# Redesigning a minibinder against the toxin PasT

The target is PasT, a persistence and stress-resistance toxin from Pseudomonadota; the sequence used here may represent one domain of the protein.

Target sequence: MAHQIDKTALVMHSAERMFHLVNDIARYPEFLPWCAGAEVHEQTDAEIMASLEIAKGGVRHRLTTRNQLLMPEAIEMSLVDGPLKNLRGRWHFKALNEQACKVILTLEFEFSGSLSRMTFGPVFNQAANTMVDAFCRRADQIYRGGVV

The binding site is a largely hydrophobic surface bordered by strands, loops and helices. On one side lie the target's Ile54 to Leu63 and Gly82 to Lys85, and on the other its Phe111 to Thr130. The binder is a 72-residue miniprotein with three helices, the first lying across this site.

Starting binder: SEAVRRLQAEVQFIFLLAMIFIKDKDEVLRIIRDLEENFEKNAENYSEEEQEEMRELFRKLFREIEEEFRNQ

This is the structural model for those sequences.
């Protein structure tokens, strides 16, 4: 059974800036403390394939996604390899004006076997909230760092 | 077997998400206990060795939770 989660935030940064920030996967370990590593395997204007190492305590997993890029509007993520039956995600950056956009994260995920009947929505909702907030804070740090 | 390895990976991943994103110890414990109960309801589908592997995994995860929240 597939589960879907949506998170939205309004930010005072352009859609282009937010797109580039989210697409710069190699820099994720700099500001996501749970991200122990990132590796970009392939990158073009239309597609990026990358792996993240996620770790906490004595547990770690590697996720690999292939992302389709529509700059600056959208990033569509699909799981290539990882600890889930399926994971798909979409970042959408809706320009409000040249200085602001609406950032939307949608996640869709599946577990296998008996776990597929369980509900994990609250965990994924919190993850999506925290991820969107982290990118918003990073944008403020990078694009407004000289003012703060 | 591949089935137990996938279950281990999915349990560990849910554990990672809970530990990273949930700030409440009792809620994290509840999530992991729900996973453990689900496993025990289906344990007969696994060999005795696989059952012990999963039980040791859950023991490890509960220890990690206690350690993480000890200073909170």
């Amino acid at each position: 059974m597939a589960h879907q989660i949506d998170k939205t935030a309004l930010v005072m940064h352009s859609a282009e800036r937010m797109f580039h920030l989210v697409n710069d996967i190699a820099r994720y370990p700099e500001f996501l403390p749970w991200c122990a590593g990132a590796e970009v395997h392939e990158q073009t204007d239309a597609e990026i394939m990358a792996s993240l190492e996620i770790a906490k305590g004595g547990v770690r997993h590697r996720l690999t996604t292939r992302n389709q890029l529509l700059m600056p509007e959208a990033i569509e993520m699909s799981l290539v390899d990882g600890p889930l039956k399926n994971l798909r995600g979409r970042w959408h950056f809706k320009a409000l004006n040249e200085q602001a956009c609406k950032v939307i994260l949608t996640l869709e995920f599946e577990f296998s076997g008996s776990l597929s009947r369980m509900t994990f929505g609250p965990v994924f909702n919190q993850a999506a909230n925290t991820m969107v907030d982290a990118f918003c804070r990073r944008a403020d740090q990078i694009y407004r760092g000289g003012v703060v | 077997s591949e089935a137990v390895r996938r279950l281990q990976a999915e349990v560990q991943f849910i554990f990672l998400l809970a530990m990273i994103f949930i700030k409440d110890k009792d809620e994290v414990l509840r999530i992991i206990r729900d996973l453990e109960e689900n496993f025990e309801k289906n344990a007969e589908n696994y060999s005795e060795e696989e059952q012990e592997e999963m039980r040791e995994l859950f023991r490890k995860l509960f220890r990690e939770i206690e350690e993480e929240f000890r200073n909170q």

Every structure and outcome described here comes from computation, not from experiment. Each trial makes one or more replacements in the running best and is compared with it.

## Serine in place of Gln12

What happens with serine in place of Gln12, in the binder's first helix?

The replacement is predicted to stabilize the complex greatly. Glutamine packs against target Val59 and His61 and hydrogen-bonds to the latter. Serine gives up the packing but keeps the bond, while the binder's Phe13 gains both packing and a backbone hydrogen bond with His61. Although binder Met19 eases away from target Lys56, the smaller side chain probably lets the helix settle better against the strand. This design becomes the running best.

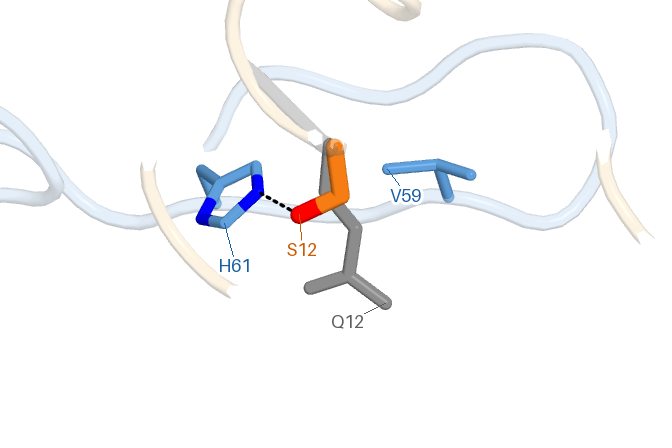
Serine in place of Gln12 beside target Val59 and His61, with the old side chain gray, the new one orange and target residues blue. Each close-up shows one of several predicted models, with close polar atoms joined by dashes; the text follows the consensus of the predictions, so the two can differ.

## Leucine in place of Met19

Further along that helix, what does leucine in place of Met19 do?

Predicted stability is essentially unchanged. Methionine only grazes target Lys56, whereas leucine packs against it, and binder Arg6 gains hydrogen bonds to the target backbone at Gly82 and Leu84. These added contacts bring no clear benefit, and the replacement is not kept.

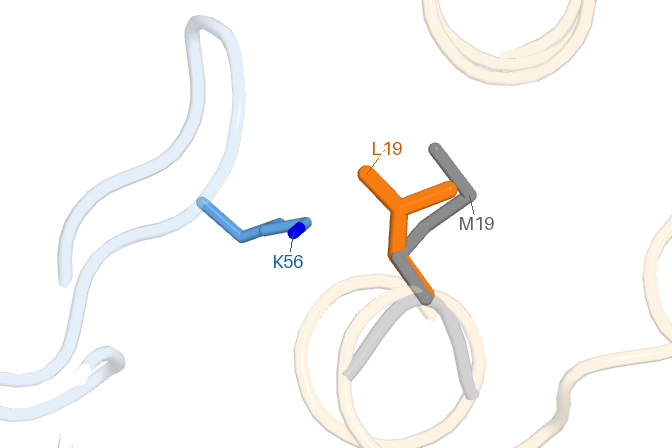
Leucine in place of Met19, near target Lys56.

## Histidine in place of Phe13

How does the first helix fare with histidine in place of Phe13?

A large destabilization of the complex is predicted. Phenylalanine nestles among target His61, Leu63, Pro83 and Leu84. Histidine still hydrogen-bonds to His61 but no longer reaches Leu63, and binder Glu10 loses part of its hold nearby. A smaller, polar ring seems a poor match for this mostly nonpolar pocket. Phe13 stays.

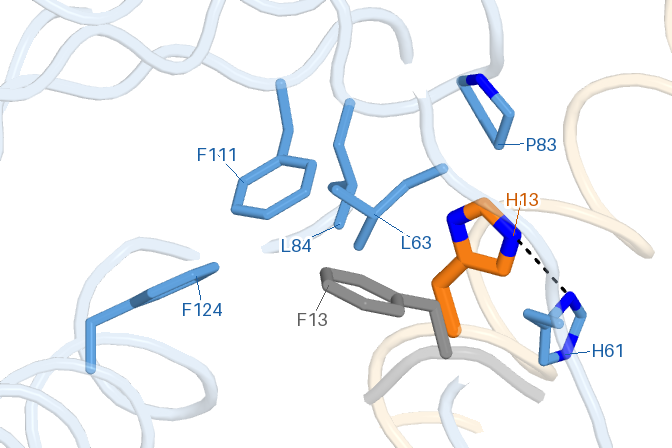
Histidine in place of Phe13, with target His61, Leu63, Pro83 and Leu84.

## Aspartate in place of Glu10

What follows from aspartate in place of Glu10, one helical turn earlier?

This is predicted to destabilize the complex. Glutamate packs on target Leu84, Phe111 and Ser112, and hydrogen-bonds to Ser112 and the backbone of Lys85. Aspartate keeps its bonds to Ser112 but trades the Lys85 backbone for that of Leu84, and binder Leu35 slips off target Met118 and Phe120. The charge is the same, so the shorter reach is the likely problem. Glu10 is retained.

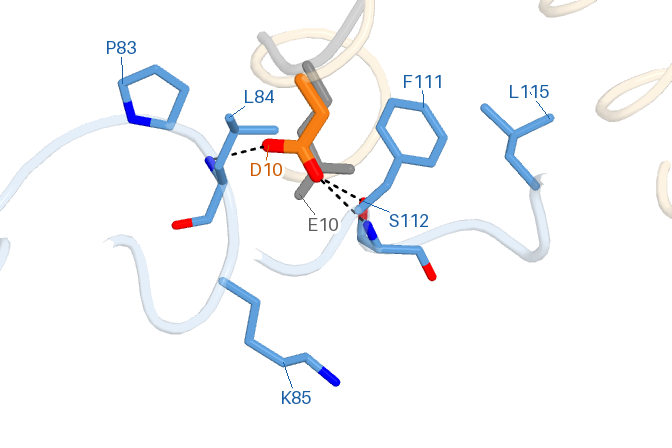
Aspartate in place of Glu10, with target Leu84, Lys85, Phe111 and Ser112.

## Leucine in place of Phe21

What is the effect of leucine in place of Phe21, at the end of the first helix?

The complex is predicted to be about as stable as before. Phenylalanine lies against target Trp34, Gln126, Ala127 and Thr130. Leucine keeps Ala127 and turns toward Phe124 and Met131, so one set of hydrophobic contacts apparently substitutes for another. The running best is unchanged.

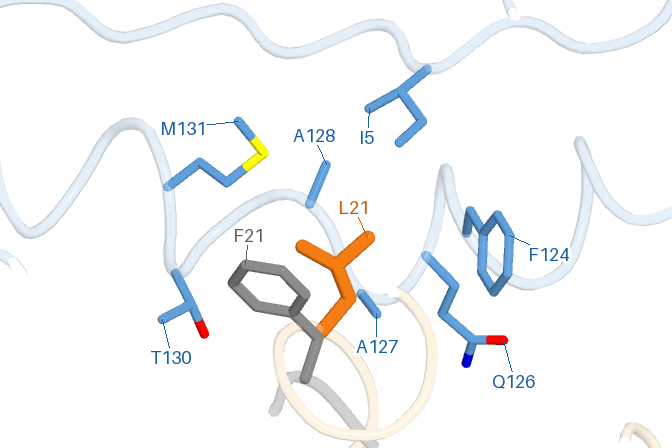
Leucine in place of Phe21, with target Phe124, Gln126, Ala127, Thr130 and Met131.

## Aspartate in place of Glu10, methionine in place of Leu61

What if aspartate in place of Glu10 comes with methionine in place of Leu61, in the binder's third helix?

The pair is predicted to destabilize the complex. Asp10 bonds to the backbone of target Leu84, but the links to Lys85 and Ser112 vanish, as does binder Ser12's bond to target His61. Binder Leu61 only brushes target Val59, and methionine finds no lasting partner. Aspartate alone gives a similar outcome, so it may be sufficient to explain this one. Neither replacement is kept.

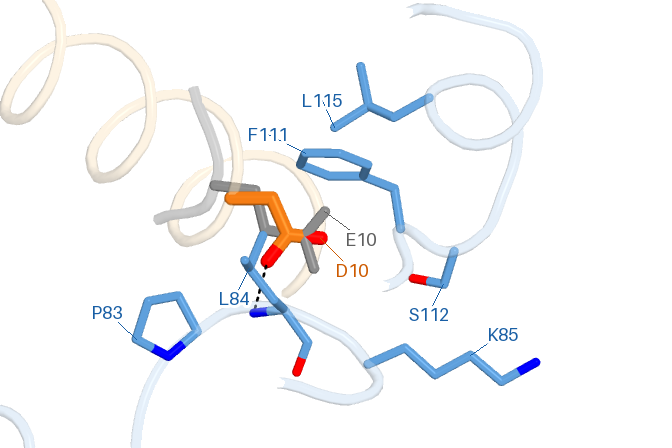
Aspartate in place of Glu10, with target Leu84, Lys85, Ser112 and Leu115.

## Arginine in place of Glu10, tyrosine in place of Phe21

How does the binder respond to arginine in place of Glu10 together with tyrosine in place of Phe21?

Together they are predicted to destabilize the complex severely. Arginine rests on target Pro83, Leu84 and Leu115 without any of glutamate's hydrogen bonds. Tyrosine keeps most of phenylalanine's partners but loses target Trp34, and binder Ser12 and Phe13 lose their bonds to target His61. Arginine cannot act as an acceptor the way glutamate does, which may matter, though the two replacements are not separated here. Both are dropped.

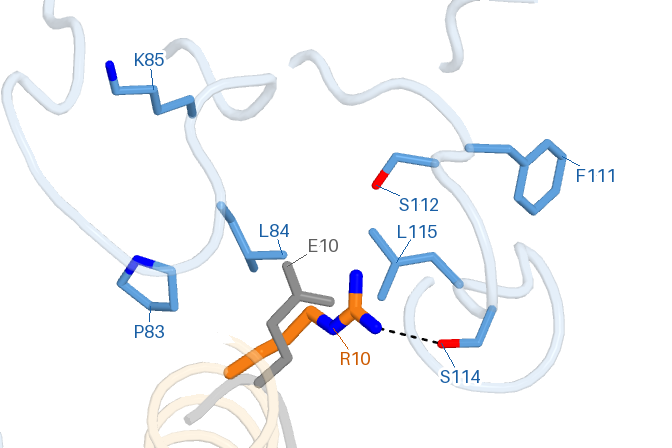
Arginine in place of Glu10, with target Pro83, Leu84, Ser112 and Leu115.

## Histidine in place of Leu17

What comes of histidine in place of Leu17, in the first helix?

Here the prediction is a sharply destabilized complex. Leucine packs on target Val123 and Phe124, while histidine holds only Phe124, and binder Ser12 loses its bond to target His61. Burying a polar ring against these nonpolar side chains is probably costly. Leu17 remains.

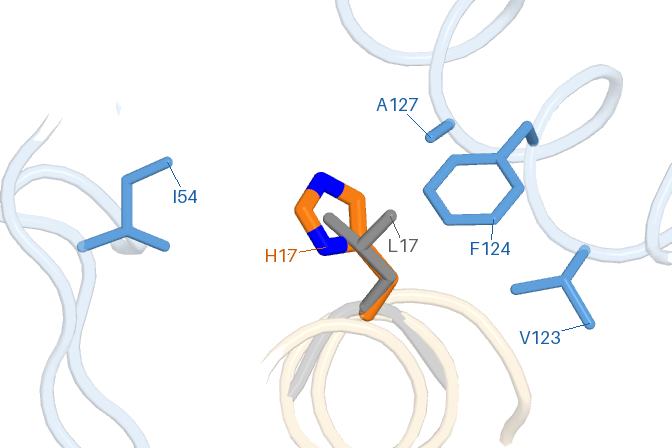
Histidine in place of Leu17, beside target Val123 and Phe124.

## Methionine in place of Phe13

What does methionine in place of Phe13 do?

It is predicted to destabilize the complex greatly. Methionine preserves the backbone bond to target His61 and the packing on His61, Leu63 and Pro83, but loses Leu84. Since both this flexible nonpolar chain and the polar histidine fall short, the pocket seems to need phenylalanine's size and shape as well as its hydrophobicity. Phe13 is kept.

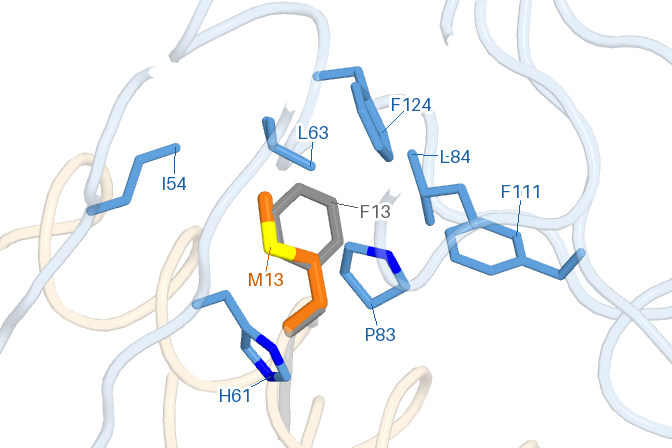
Methionine in place of Phe13, with target His61, Leu63, Pro83 and Leu84.

## Serine in place of Ala9, isoleucine in place of Leu17

What results from serine in place of Ala9 and isoleucine in place of Leu17, both in the first helix?

The prediction shows no real change in stability. Serine sits against target Pro83 as alanine does, and isoleucine retains both target Val123 and Phe124. Unlike histidine, isoleucine preserves the aliphatic character of position 17, which plausibly explains the tolerance. The pair is not carried forward.

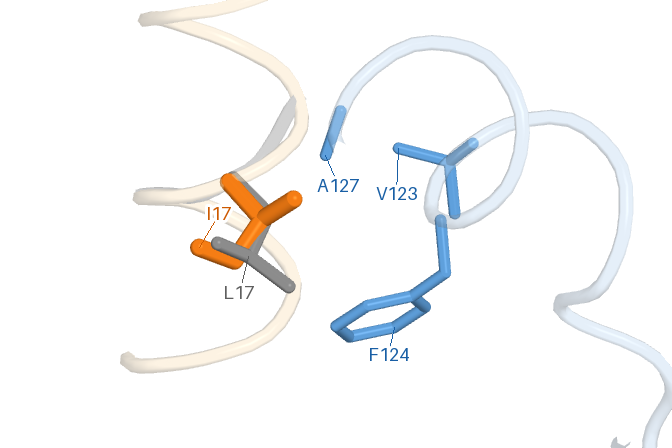
Isoleucine in place of Leu17, with target Val123, Phe124 and Ala127.

## Serine in place of Leu7, arginine in place of Glu68

What happens with serine in place of Leu7, in the first helix, and arginine in place of Glu68, in the third?

Predicted stability holds roughly level. Serine gives up most of leucine's packing on target Leu115. Glu68 forms a salt bridge with target Lys56, whereas arginine packs against that lysine and brings a like charge close. Both changes look unfavorable on paper, so these original contacts may contribute little. The running best stands.

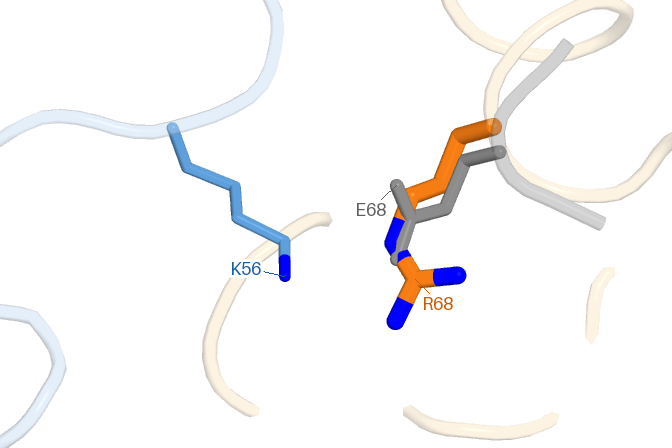
Arginine in place of Glu68, next to target Lys56.

## Lysine in place of Glu10, alanine in place of Glu68

How does the design fare with lysine in place of Glu10 and alanine in place of Glu68?

This combination is predicted to destabilize the complex heavily. Lysine merely skims target Pro83 and Ser112, forming none of glutamate's hydrogen bonds, and binder Ile14 loses target Phe111. Alanine removes the salt bridge to target Lys56. The previous trial loses that bridge without evident cost, so position 10 is the likelier cause, although lysine is not tested alone. Neither is adopted.

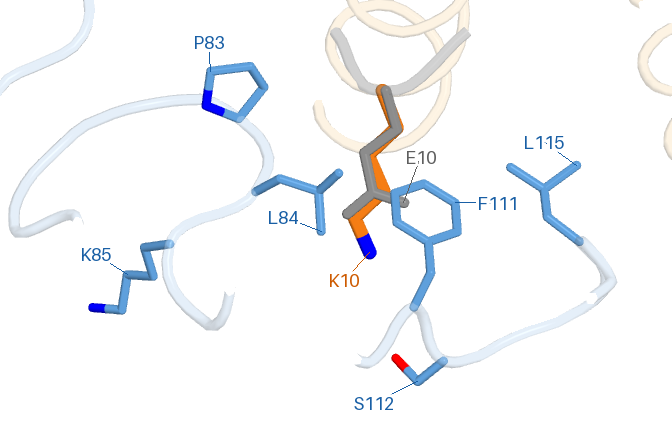
Lysine in place of Glu10, with target Pro83, Lys85, Phe111 and Ser112.

## Aspartate in place of Glu27

In the binder's second helix, what does aspartate in place of Glu27 change?

It leaves predicted stability much as it was. Glutamate has only a glancing contact with target Pro122, and the shorter aspartate has no persistent one, so there seems little to lose. Glu27 stays.

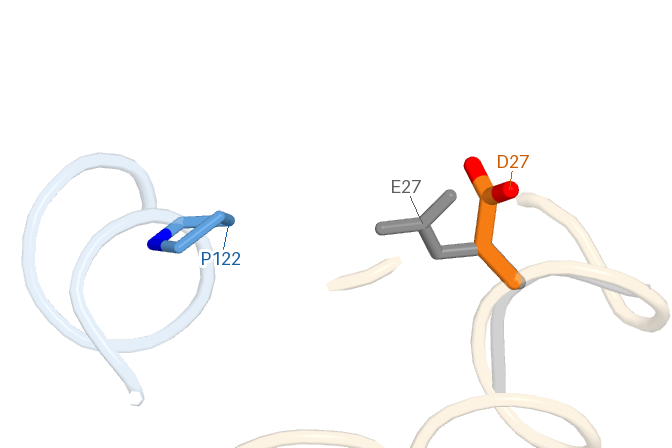
Aspartate in place of Glu27, near target Pro122.

## Lysine in place of Phe15 and Ile20

What follows from lysine in place of both Phe15 and Ile20, in the first helix?

The complex is predicted to be greatly destabilized, and no reliable bound arrangement emerges. In the running best, Phe15 covers target Val59, and Ile20 packs on target Trp34 and Lys56. Putting positive charges on these nonpolar contacts, close to a target lysine, is a plausible cause. The new contacts cannot be read, however, nor either replacement singled out. Both are discarded.

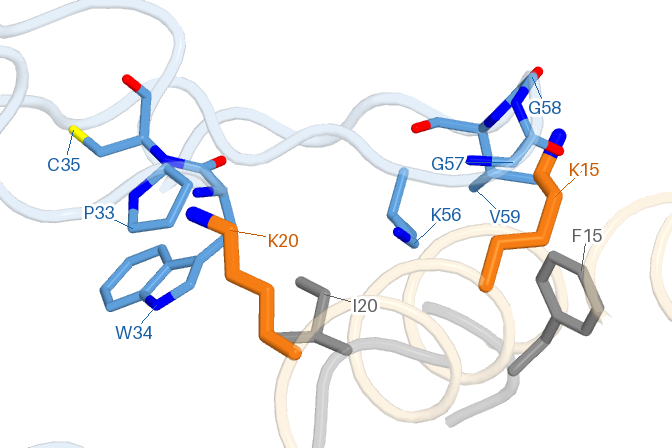
Lysine in place of Phe15 and Ile20, laid onto the earlier design's pose, with target Trp34, Lys56 and Val59.

## Leucine in place of Met19, isoleucine in place of Glu64

What if leucine in place of Met19 accompanies isoleucine in place of Glu64, in the third helix?

The pair is predicted to stabilize the complex. Leucine again packs on target Lys56. Glu64 lies at the fringe of target Gly57 and Gly58, whereas isoleucine packs on Gly57. Binder Glu68 also moves onto Gly57, giving up its salt bridge to Lys56.

Leucine alone makes no clear difference, so the gain seems to depend on Ile64, by itself or in partnership with Leu19. Glycine leaves the backbone exposed, and a nonpolar side chain may cover it better than a carboxylate. Both replacements enter the running best.

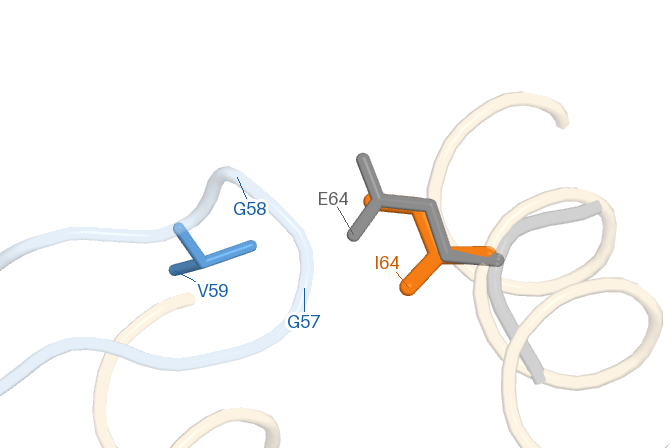
Isoleucine in place of Glu64, with target Gly57, Gly58 and Val59.

## Lysine in place of Asp26

What is the effect of lysine in place of Asp26, in the second helix?

No meaningful shift in stability is predicted. Neither side chain keeps in contact with the target, which probably explains why reversing the charge matters so little. Asp26 is retained.

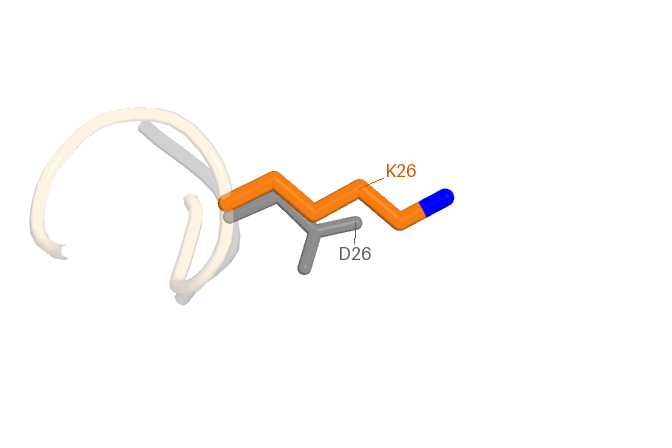
Lysine in place of Asp26, with no target residue close enough to be drawn.

## Alanine in place of Asp34, histidine in place of Asn42

What do alanine in place of Asp34 and histidine in place of Asn42 do in that same helix?

Predicted stability is about the same. Alanine, like aspartate, only grazes target Met118. Histidine packs on target Ser114, which asparagine scarcely reaches, but this contact at the rim apparently adds little. The pair is not kept.

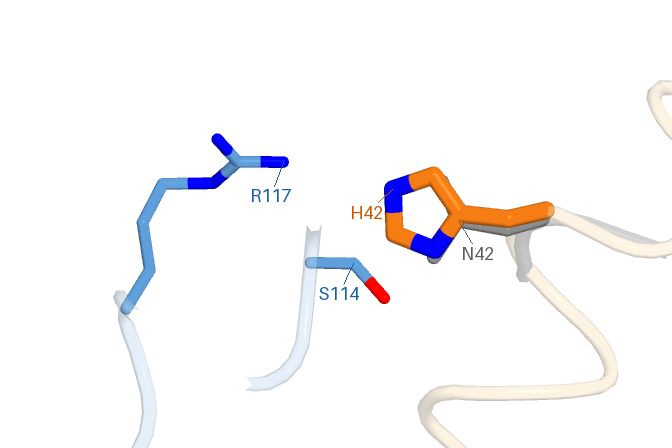
Histidine in place of Asn42, with target Ser114 and Arg117.

## The final design

The best design overall carries serine in place of Gln12, leucine in place of Met19 and isoleucine in place of Glu64. Its complex is predicted to be far more stable than the starting one, and the modelled interface is confident.

Final binder: SEAVRRLQAEVSFIFLLALIFIKDKDEVLRIIRDLEENFEKNAENYSEEEQEEMRELFRKLFRIIEEEFRNQ

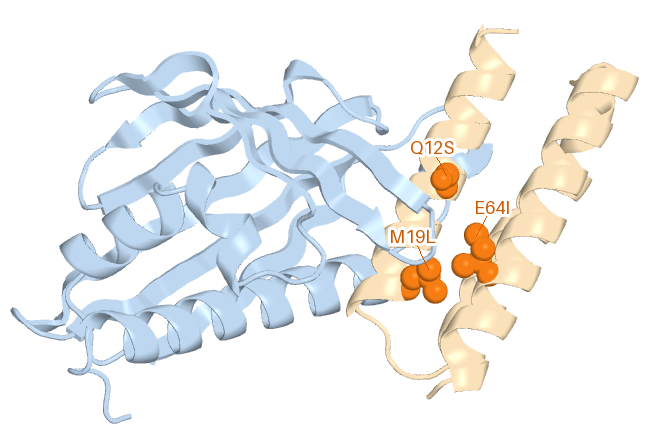
The whole final complex, with the target pale blue, the binder pale orange and the side chains that differ from the start as orange spheres.

## What PasT wants from a binder

The predictions favor an interface carried by the first helix. They favor glutamate at binder position 10, long enough to bridge target Lys85 and Ser112, and small serine at 12, bonding to target His61. Position 13 does best with phenylalanine in the pocket of target His61, Leu63, Pro83 and Leu84, and position 17 with an aliphatic side chain against target Val123 and Phe124.

Around this core, the models favor nonpolar residues at binder positions 15 and 20, and accept phenylalanine or leucine at 21. Isoleucine at 64, against target Gly57, is favored in combination with leucine at 19. Binder Ile14, Leu16 and Leu35 also pack on the target, but are never varied.

The predictions argue against shortening Glu10, putting histidine at 13 or 17, or using methionine at 13. Positive charge at 10, or at 15 and 20 together, also looks best avoided, though that evidence comes from paired replacements. The changes tried at peripheral positions 26, 27, 34 and 42 make little predicted difference, and the salt bridge to target Lys56 appears dispensable.